The target is an HTH-type FeoC domain-containing transcriptional regulator from an unclassified member of the Desulfobulbaceae, or possibly one domain of that protein. The site spans two helical stretches and the loop residues that follow each. The binder is a nanobody, numbered sequentially along its chain.

Target sequence: MCRSDNIQHVLKILAKNAVDSIRPDLMESVDIADKLNISLAETKQLLWGMRGMGIIECSMEVDYSLITQQGFKQMSC

Starting nanobody sequence: EVQLVESGGGLVQAGGSLRLSCVASGIDIDDIMIAWYRQPPGNERDWVATIGRRSPYPADSVKGRFTVSRDNAKNTLYLQMNSLEPEDTATYYCWDLDTDIWGQGTLVTVSS

Predicted structure:
Amino acid sequence: MCRSDNIQHVLKILAKNAVDSIRPDLMESVDIADKLNISLAETKQLLWGMRGMGIIECSMEVDYSLITQQGFKQMSC
Amino acid sequence: EVQLVESGGGLVQAGGSLRLSCVASGIDIDDIMIAWYRQPPGNERDWVATIGRRSPYPADSVKGRFTVSRDNAKNTLYLQMNSLEPEDTATYYCWDLDTDIWGQGTLVTVSS
């Protein structure tokens, strides 16, 4: 069963950051919000839910996120 | 039209090695994110490794045994599988994450 468009979009964003960047594979929530075209508050609520699913890890105030092994596993919807 | 075609599967003894190929057409493999997945008989699809423009990112279960590389001149992604175990038996697929296109798969059977 496929995930919602926003969850799948975040997974793609974080996966590309992890495999395309020389810099740390953490990504800021403001950048994720811009790519999703939703508010920062909505973005952080989404990311917190995804952290609860184990498909991403987040910093304490949900300012930075990264994809987990489980996140890569579950991208293949 | 984007196509991915896997090859190189076969029967191999435990402890052996095998190299799979994923040949892309309709896209430039240098510009995309591609992943290897596998589906063991009777089980769900499992992630193996993802490669982008930087280093590959392998699943913990294959780290140190499997290596992903690419040959941009041949528009081909490779999966080098070493120290194969019977639990590595599966149909192996490559997947382009951006286009959501899958190959047809190549069967790897590892006997004990």

All structures and outcomes described here are computed predictions, and real binding may differ. Mutations are always in the binder, and each variant is built on the running best, initially the starting design.

## Variant 1

Following G to S at position 52, R to E at 53 and P to Y at 58, all in CDR2, the target is predicted to be bound less well than by the running best. The variant cannot be placed reliably, so its contacts are unknown. Binder R53 originally lies against target D20, and a glutamate there might be repelled, though its effect is not isolated.

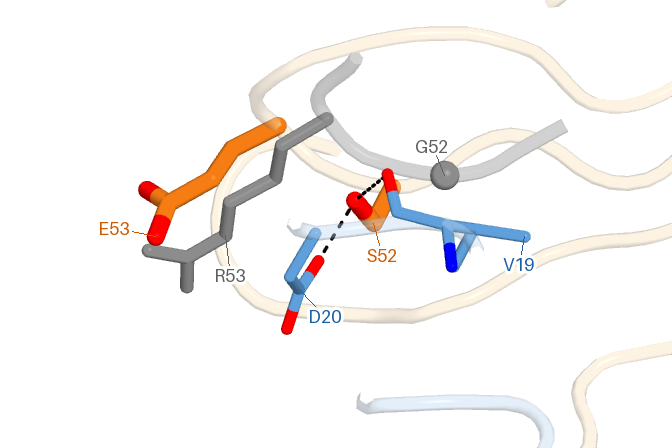
G to S at 52 and R to E at 53 beside target V19 and D20, with old side chains gray, new ones orange and target residues blue. Here and below, any dashes link polar atoms that lie close in one sampled model; the discussion ignores those that don't recur across predictions.

## Variant 2

With G to P at position 52, Y to F at 57 and L to M at 97, predicted affinity falls. No dependable binding geometry emerges. In the running best, binder Y57 rests against target A18 and F72, and L97 in CDR3 against target M75. Their replacements are conservative, which makes the rigid proline at 52 a plausible but unproven cause.

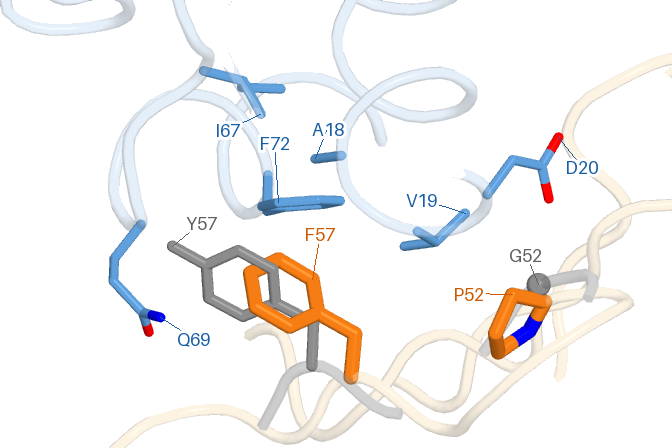
Y to F at 57 and G to P at 52, with target A18, V19, D20 and F72.

## Variant 3

Together, R to I at position 54 and Y to W at 57 leave the predicted interaction about as strong as before. Binder I54 keeps the main-chain hydrogen bond to target V19, which needs no particular side chain. W57 adds a hydrogen bond to the backbone of target A18 and reaches V19 and P24. Binder D98 loses its salt bridge to target K16, perhaps offsetting these additions.

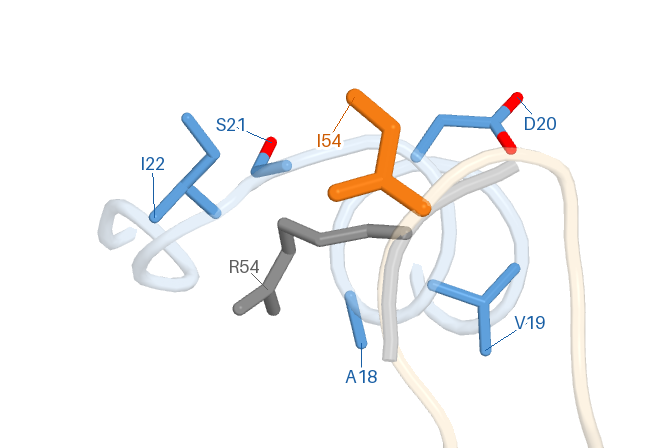
R to I at 54, with target V19, D20, S21 and I22.

## Variant 4

For M to D at position 33, R to N at 53 and Y to R at 57, the prediction is a large gain of affinity. In CDR1, binder D33 replaces nonpolar contact with a salt bridge to target K16, although it sits near the like-charged D20. N53 keeps the hold on target D20 and adds a main-chain bond to V19. R57 gives up target A18 and F72 for contact with V19 and a salt bridge to D25. Binder D100 also pairs with target K12.

Better charge matching is a likely explanation, but no single mutation can be credited. All three are carried forward.

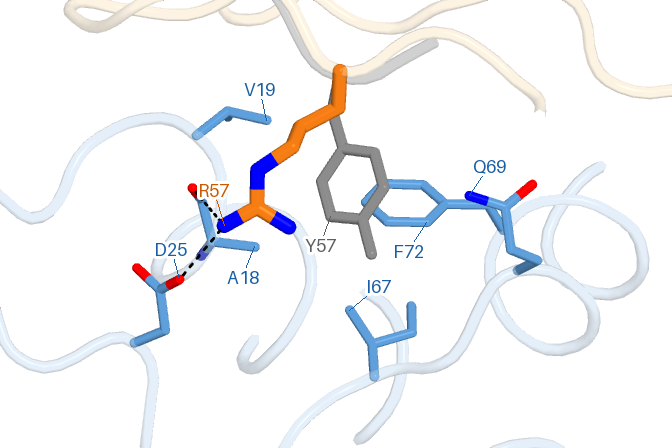
Y to R at 57, with target A18, V19, D25 and F72.

## Variant 5

Following T to E at position 50, R to I at 57 and D to Y at 98, much weaker binding is expected. The modelled arrangement is too uncertain to interpret. The mutations remove the binder's salt-bridge partners for target D25 and K16, and put a charge where T50 meets the nonpolar target residues V19 and F72. Any of these could contribute.

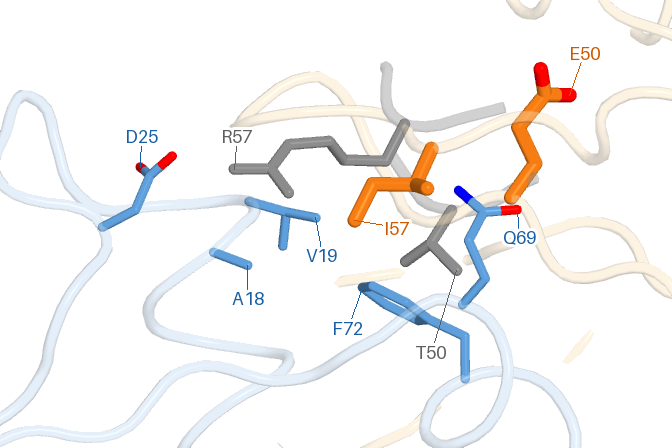
R to I at 57 and T to E at 50, overlaid on the earlier design's pose, with target V19, D25 and F72.

## Variant 6

With G to S at position 52 and N to E at 53, computed affinity drops sharply. The nanobody finds no convincing position on the target. Both substitutions also appear in variant 1, and they may crowd the loop or bring an unwelcome negative charge toward target D20.

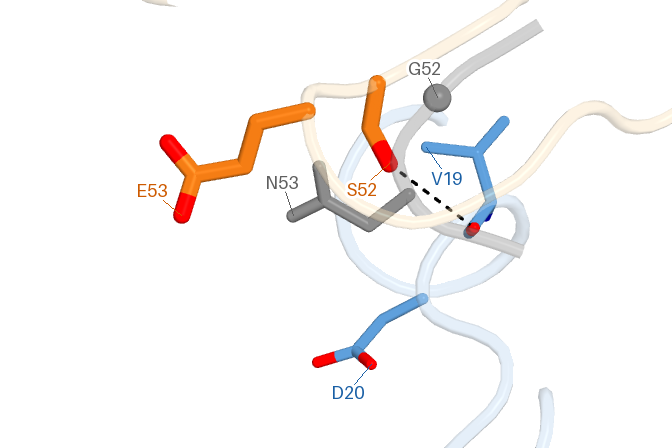
G to S at 52 and N to E at 53, with target V19 and D20.

## Variant 7

Changing T to I at position 50 and P to G at 58 strengthens the predicted interaction. Binder I50 meets target V19 and F72 as threonine does, but with a wholly nonpolar side chain that should suit them better. G58, like the proline, only grazes target Q69, and may let the loop relax. Binder W95 regains contact with target S76, while W47 loses Q69 and K73. The contacts do not apportion the gain, and both mutations are kept.

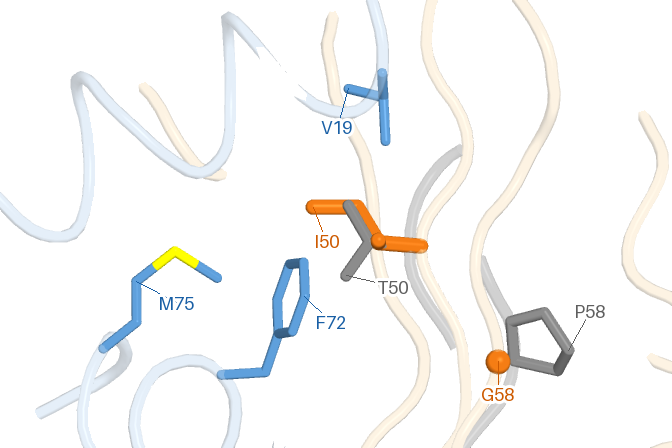
T to I at 50 and P to G at 58, with target V19, F72 and M75.

## Variant 8

For R to M at position 54, L to N at 97 and D to Y at 100, a large loss of affinity is predicted. No trustworthy complex is obtained. Binder L97 normally lies against target K12, K16 and M75, while D100 neutralizes K12. Since position 54 accepts isoleucine in variant 3, the CDR3 mutations are the likelier cause.

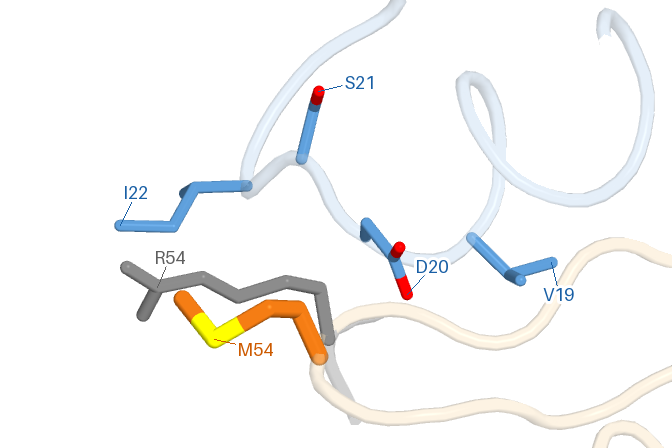
R to M at 54, with target V19, D20, S21 and I22.

## Variant 9

Following G to Y at position 52, N to M at 53 and D to P at 100, the target is expected to be bound far less well. The placement is again unreliable. Tyrosine adds considerable bulk where the binder passes target V19 and D20, and proline cannot form the salt bridge to target K12. These effects cannot be separated.

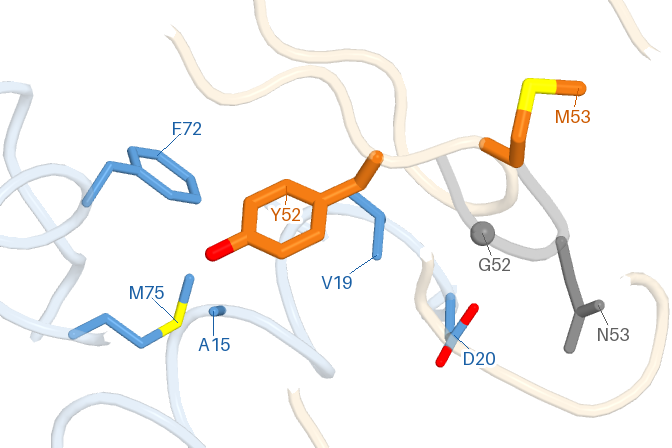
G to Y at 52 and N to M at 53, overlaid on the earlier design's pose, with target V19 and D20.

## Variant 10

With N to A at position 53, predicted affinity holds roughly steady. Binder A53 makes the same hydrogen bonds to target V19 and D20 through its main chain, so the asparagine amide appears dispensable. The running best retains N53.

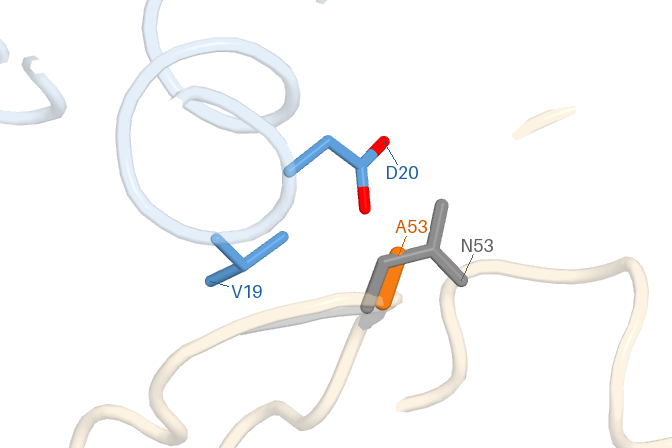
N to A at 53, with target V19 and D20.

## Variant 11

Changing S to F at position 55 and W to Y at 95 weakens the modelled interaction. Binder F55 reaches further than serine, touching target V19 and P24 and forming a main-chain bond to V19. In CDR3, however, Y95 keeps little of the tryptophan's contact with target K12, M75 and S76. That loss may outweigh the additions in CDR2.

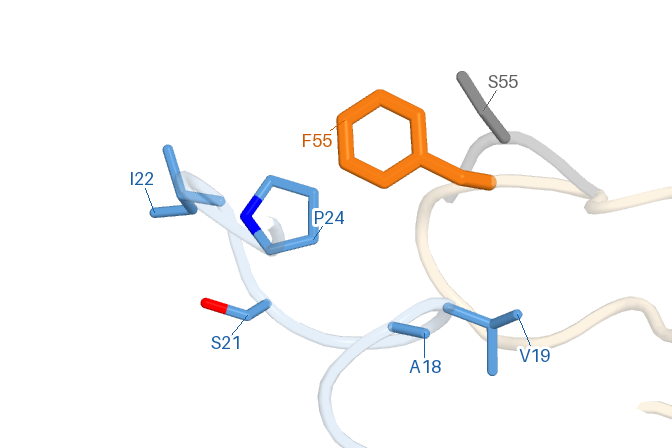
S to F at 55, with target A18, V19 and P24.

## Variant 12

For S to R at position 55, the prediction is a gain of affinity. Serine only skims target A18 and V19. Binder R55 hydrogen bonds to the backbone of target A18 and S21, makes a main-chain bond to V19, and lies along V19 and P24. Its long side chain and hydrogen-bond donors seem well suited to exposed carbonyls where the target's helix ends. Binder N53 loses its bond to V19, while R54 gains one to the backbone of target D20. The mutation is carried forward.

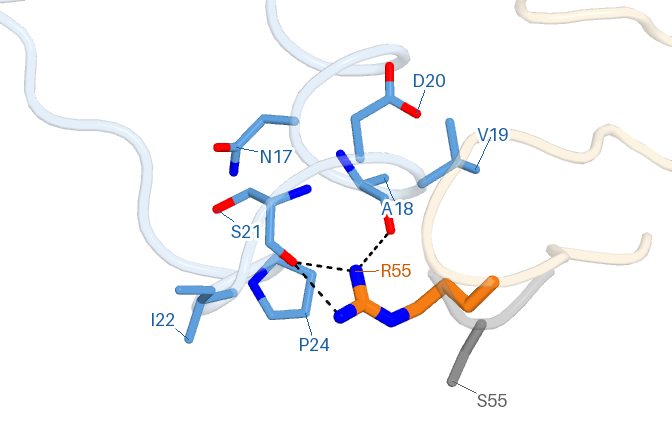
S to R at 55, with target A18, V19, S21 and P24.

## Variant 13

Following D to Y at position 33, G to L at 52 and W to Y at 95, binding is predicted to be much weaker. Binder Y33 trades the salt bridge to target K16 for surface contact and a hydrogen bond to D20. Y95 bonds to the backbone of target C77 but leaves K12 and M75. L52 presses against target V19 and D20, and binder N53 and R54 lose main-chain bonds to those residues, suggesting that the loop is displaced.

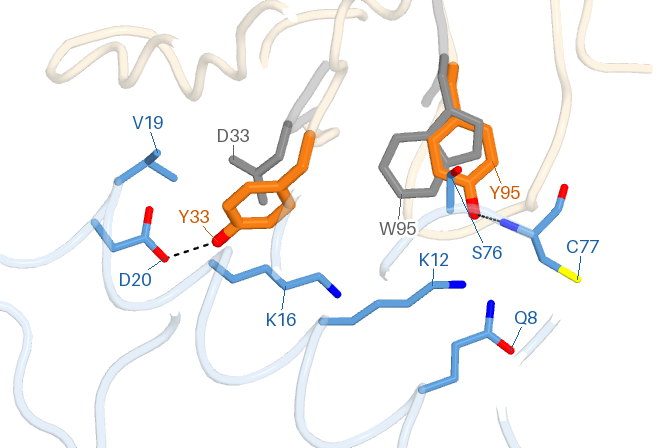
W to Y at 95 and D to Y at 33, with target K12, K16, D20, S76 and C77.

## Variant 14

With R to L at position 55 and D to E at 98, computed affinity declines. Binder L55 has no side-chain donors and makes only marginal contact with target A18 and V19, undoing the interactions gained in variant 12. E98 keeps the negative charge but not the salt bridge to target K16. Both changes may contribute.

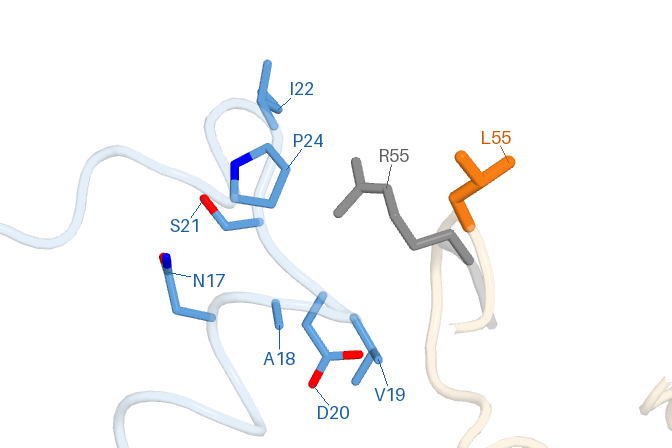
R to L at 55, with target A18, V19, S21 and P24.

## Variant 15

Changing G to S at position 52 and L to F at 97 greatly weakens the predicted interaction. No credible docking is found. Phenylalanine may fit poorly where binder L97 meets target K12, K16 and M75, but serine at 52 accompanies the same uncertainty in variants 1 and 6.

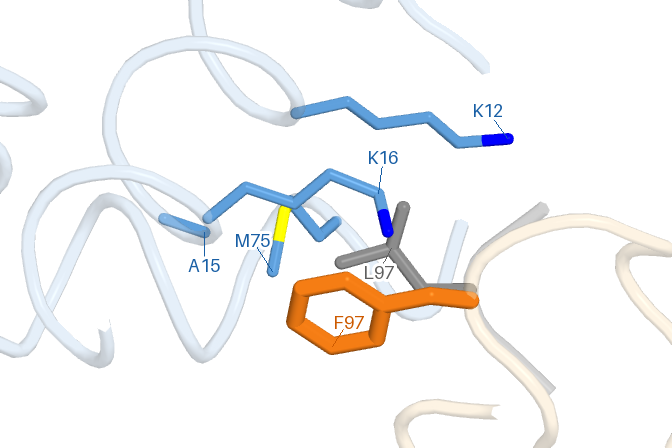
L to F at 97, with target K12, K16 and M75.

## Variant 16

For D to E at position 33 and R to K at 54, essentially no change in affinity is predicted. Binder E33 touches target K16 without a salt bridge and stays near D20. K54 preserves the main-chain bond to target V19 but loses the bond to the D20 backbone. The lost interactions thus seem nonessential when both charges are conserved. The running best is unchanged.

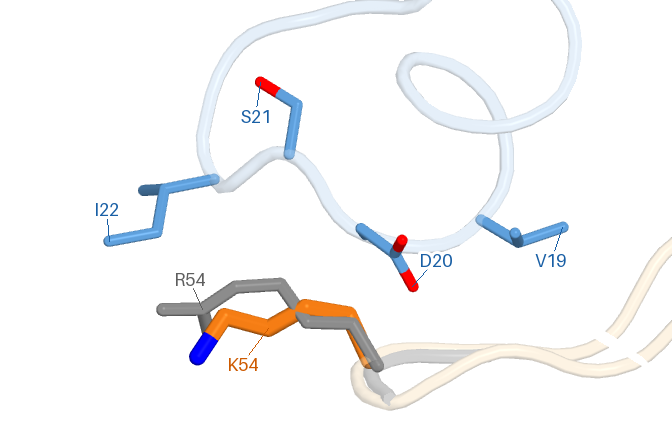
R to K at 54, with target V19, D20, S21 and I22.

## Variant 17

Following D to Q at position 33, R to F at 54 and L to P at 97, far poorer binding is expected. Binder Q33 replaces the salt bridge to target K16 with a hydrogen bond to its backbone, and F54 keeps the main-chain bond to V19. P97 stays on target K12 but leaves K16 and M75. Binder D98 and D100 also lose their salt bridges, so both target lysines lack their acidic partners, possibly because proline reshapes CDR3.

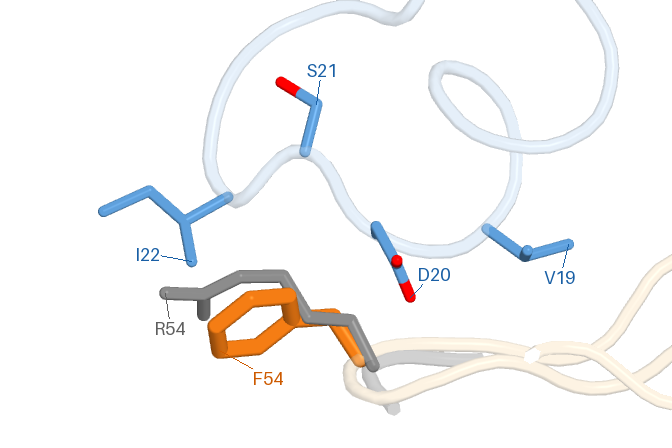
R to F at 54, with target V19, D20, S21 and I22.

## Variant 18

With I to L at position 50, predicted affinity stays about level. Binder L50 extends beyond target F72 to A15, V19 and M75, while binder L97 loses M75. Either aliphatic side chain appears to suit this patch, and the wider contact brings no clear benefit. I50 is retained.

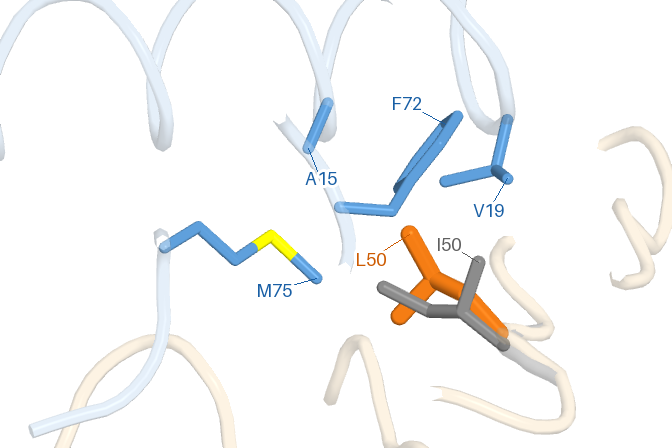
I to L at 50, with target A15, V19, F72 and M75.

## Variant 19

Changing G to H at position 52 severely weakens the modelled interaction. Binder H52 contacts target K16 and V19, but I50 loses target F72 and N53 loses its hydrogen bond to D20. This isolated mutation suggests that the loop needs glycine's small size or backbone freedom, consistent with the predicted losses in every other variant altered at 52.

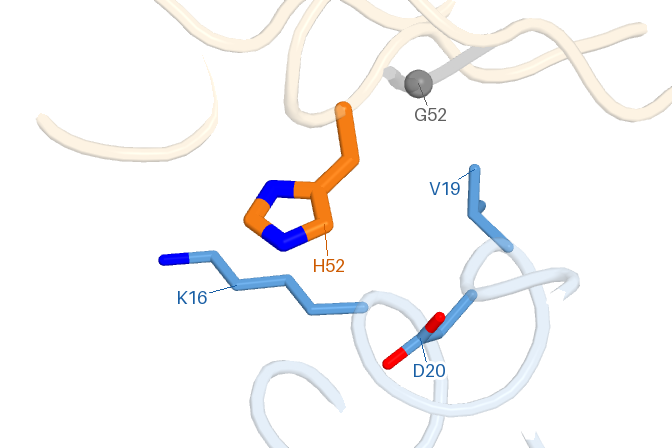
G to H at 52, with target K16, V19 and D20.

## Overall best design

The best design is variant 12, which combines D33, I50, N53, R55, R57 and G58. Its interface is modelled with confidence, and it is predicted to bind far better than the starting design.

Final sequence: EVQLVESGGGLVQAGGSLRLSCVASGIDIDDIDIAWYRQPPGNERDWVAIIGNRRPRGADSVKGRFTVSRDNAKNTLYLQMNSLEPEDTATYYCWDLDTDIWGQGTLVTVSS

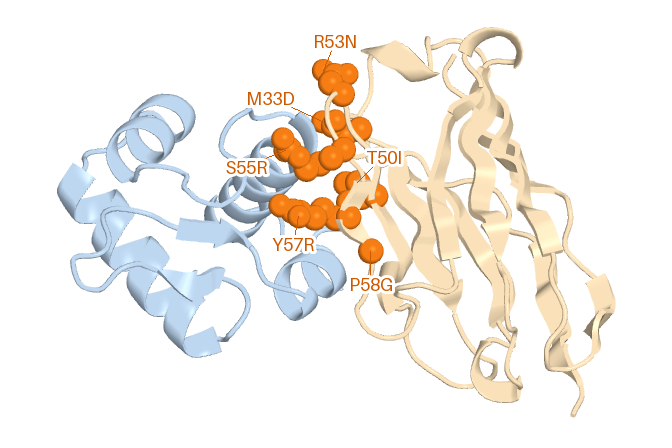
The final complex, with the target pale blue, the binder pale orange and side chains that differ from the start as orange spheres.

## What the predictions favor

The predictions favor a binder that matches the site's charges. Acidic residues at binder positions 33, 98 and 100 face target K16 and K12, framework E44 and D46 pair with target K73, and binder R57 pairs with target D25. Some individual salt bridges can be lost at little predicted cost.

Along target A18 to P24, CDR2 relies largely on backbone hydrogen bonds. Glycine at binder position 52 and arginine at 55 have the most direct support. Position 53 accepts asparagine or alanine, and 54 tolerates several side chains. Around target F72, M75 and S76, the models favor isoleucine or leucine at binder position 50, with W95, L97 and the unvaried framework aromatics retained.

Replacing binder G52 is the clearest thing to avoid. Acidic residues at 50 or 53, tyrosine at 95, and replacement of L97 or D100 also accompany predicted losses, although only in combination with other mutations.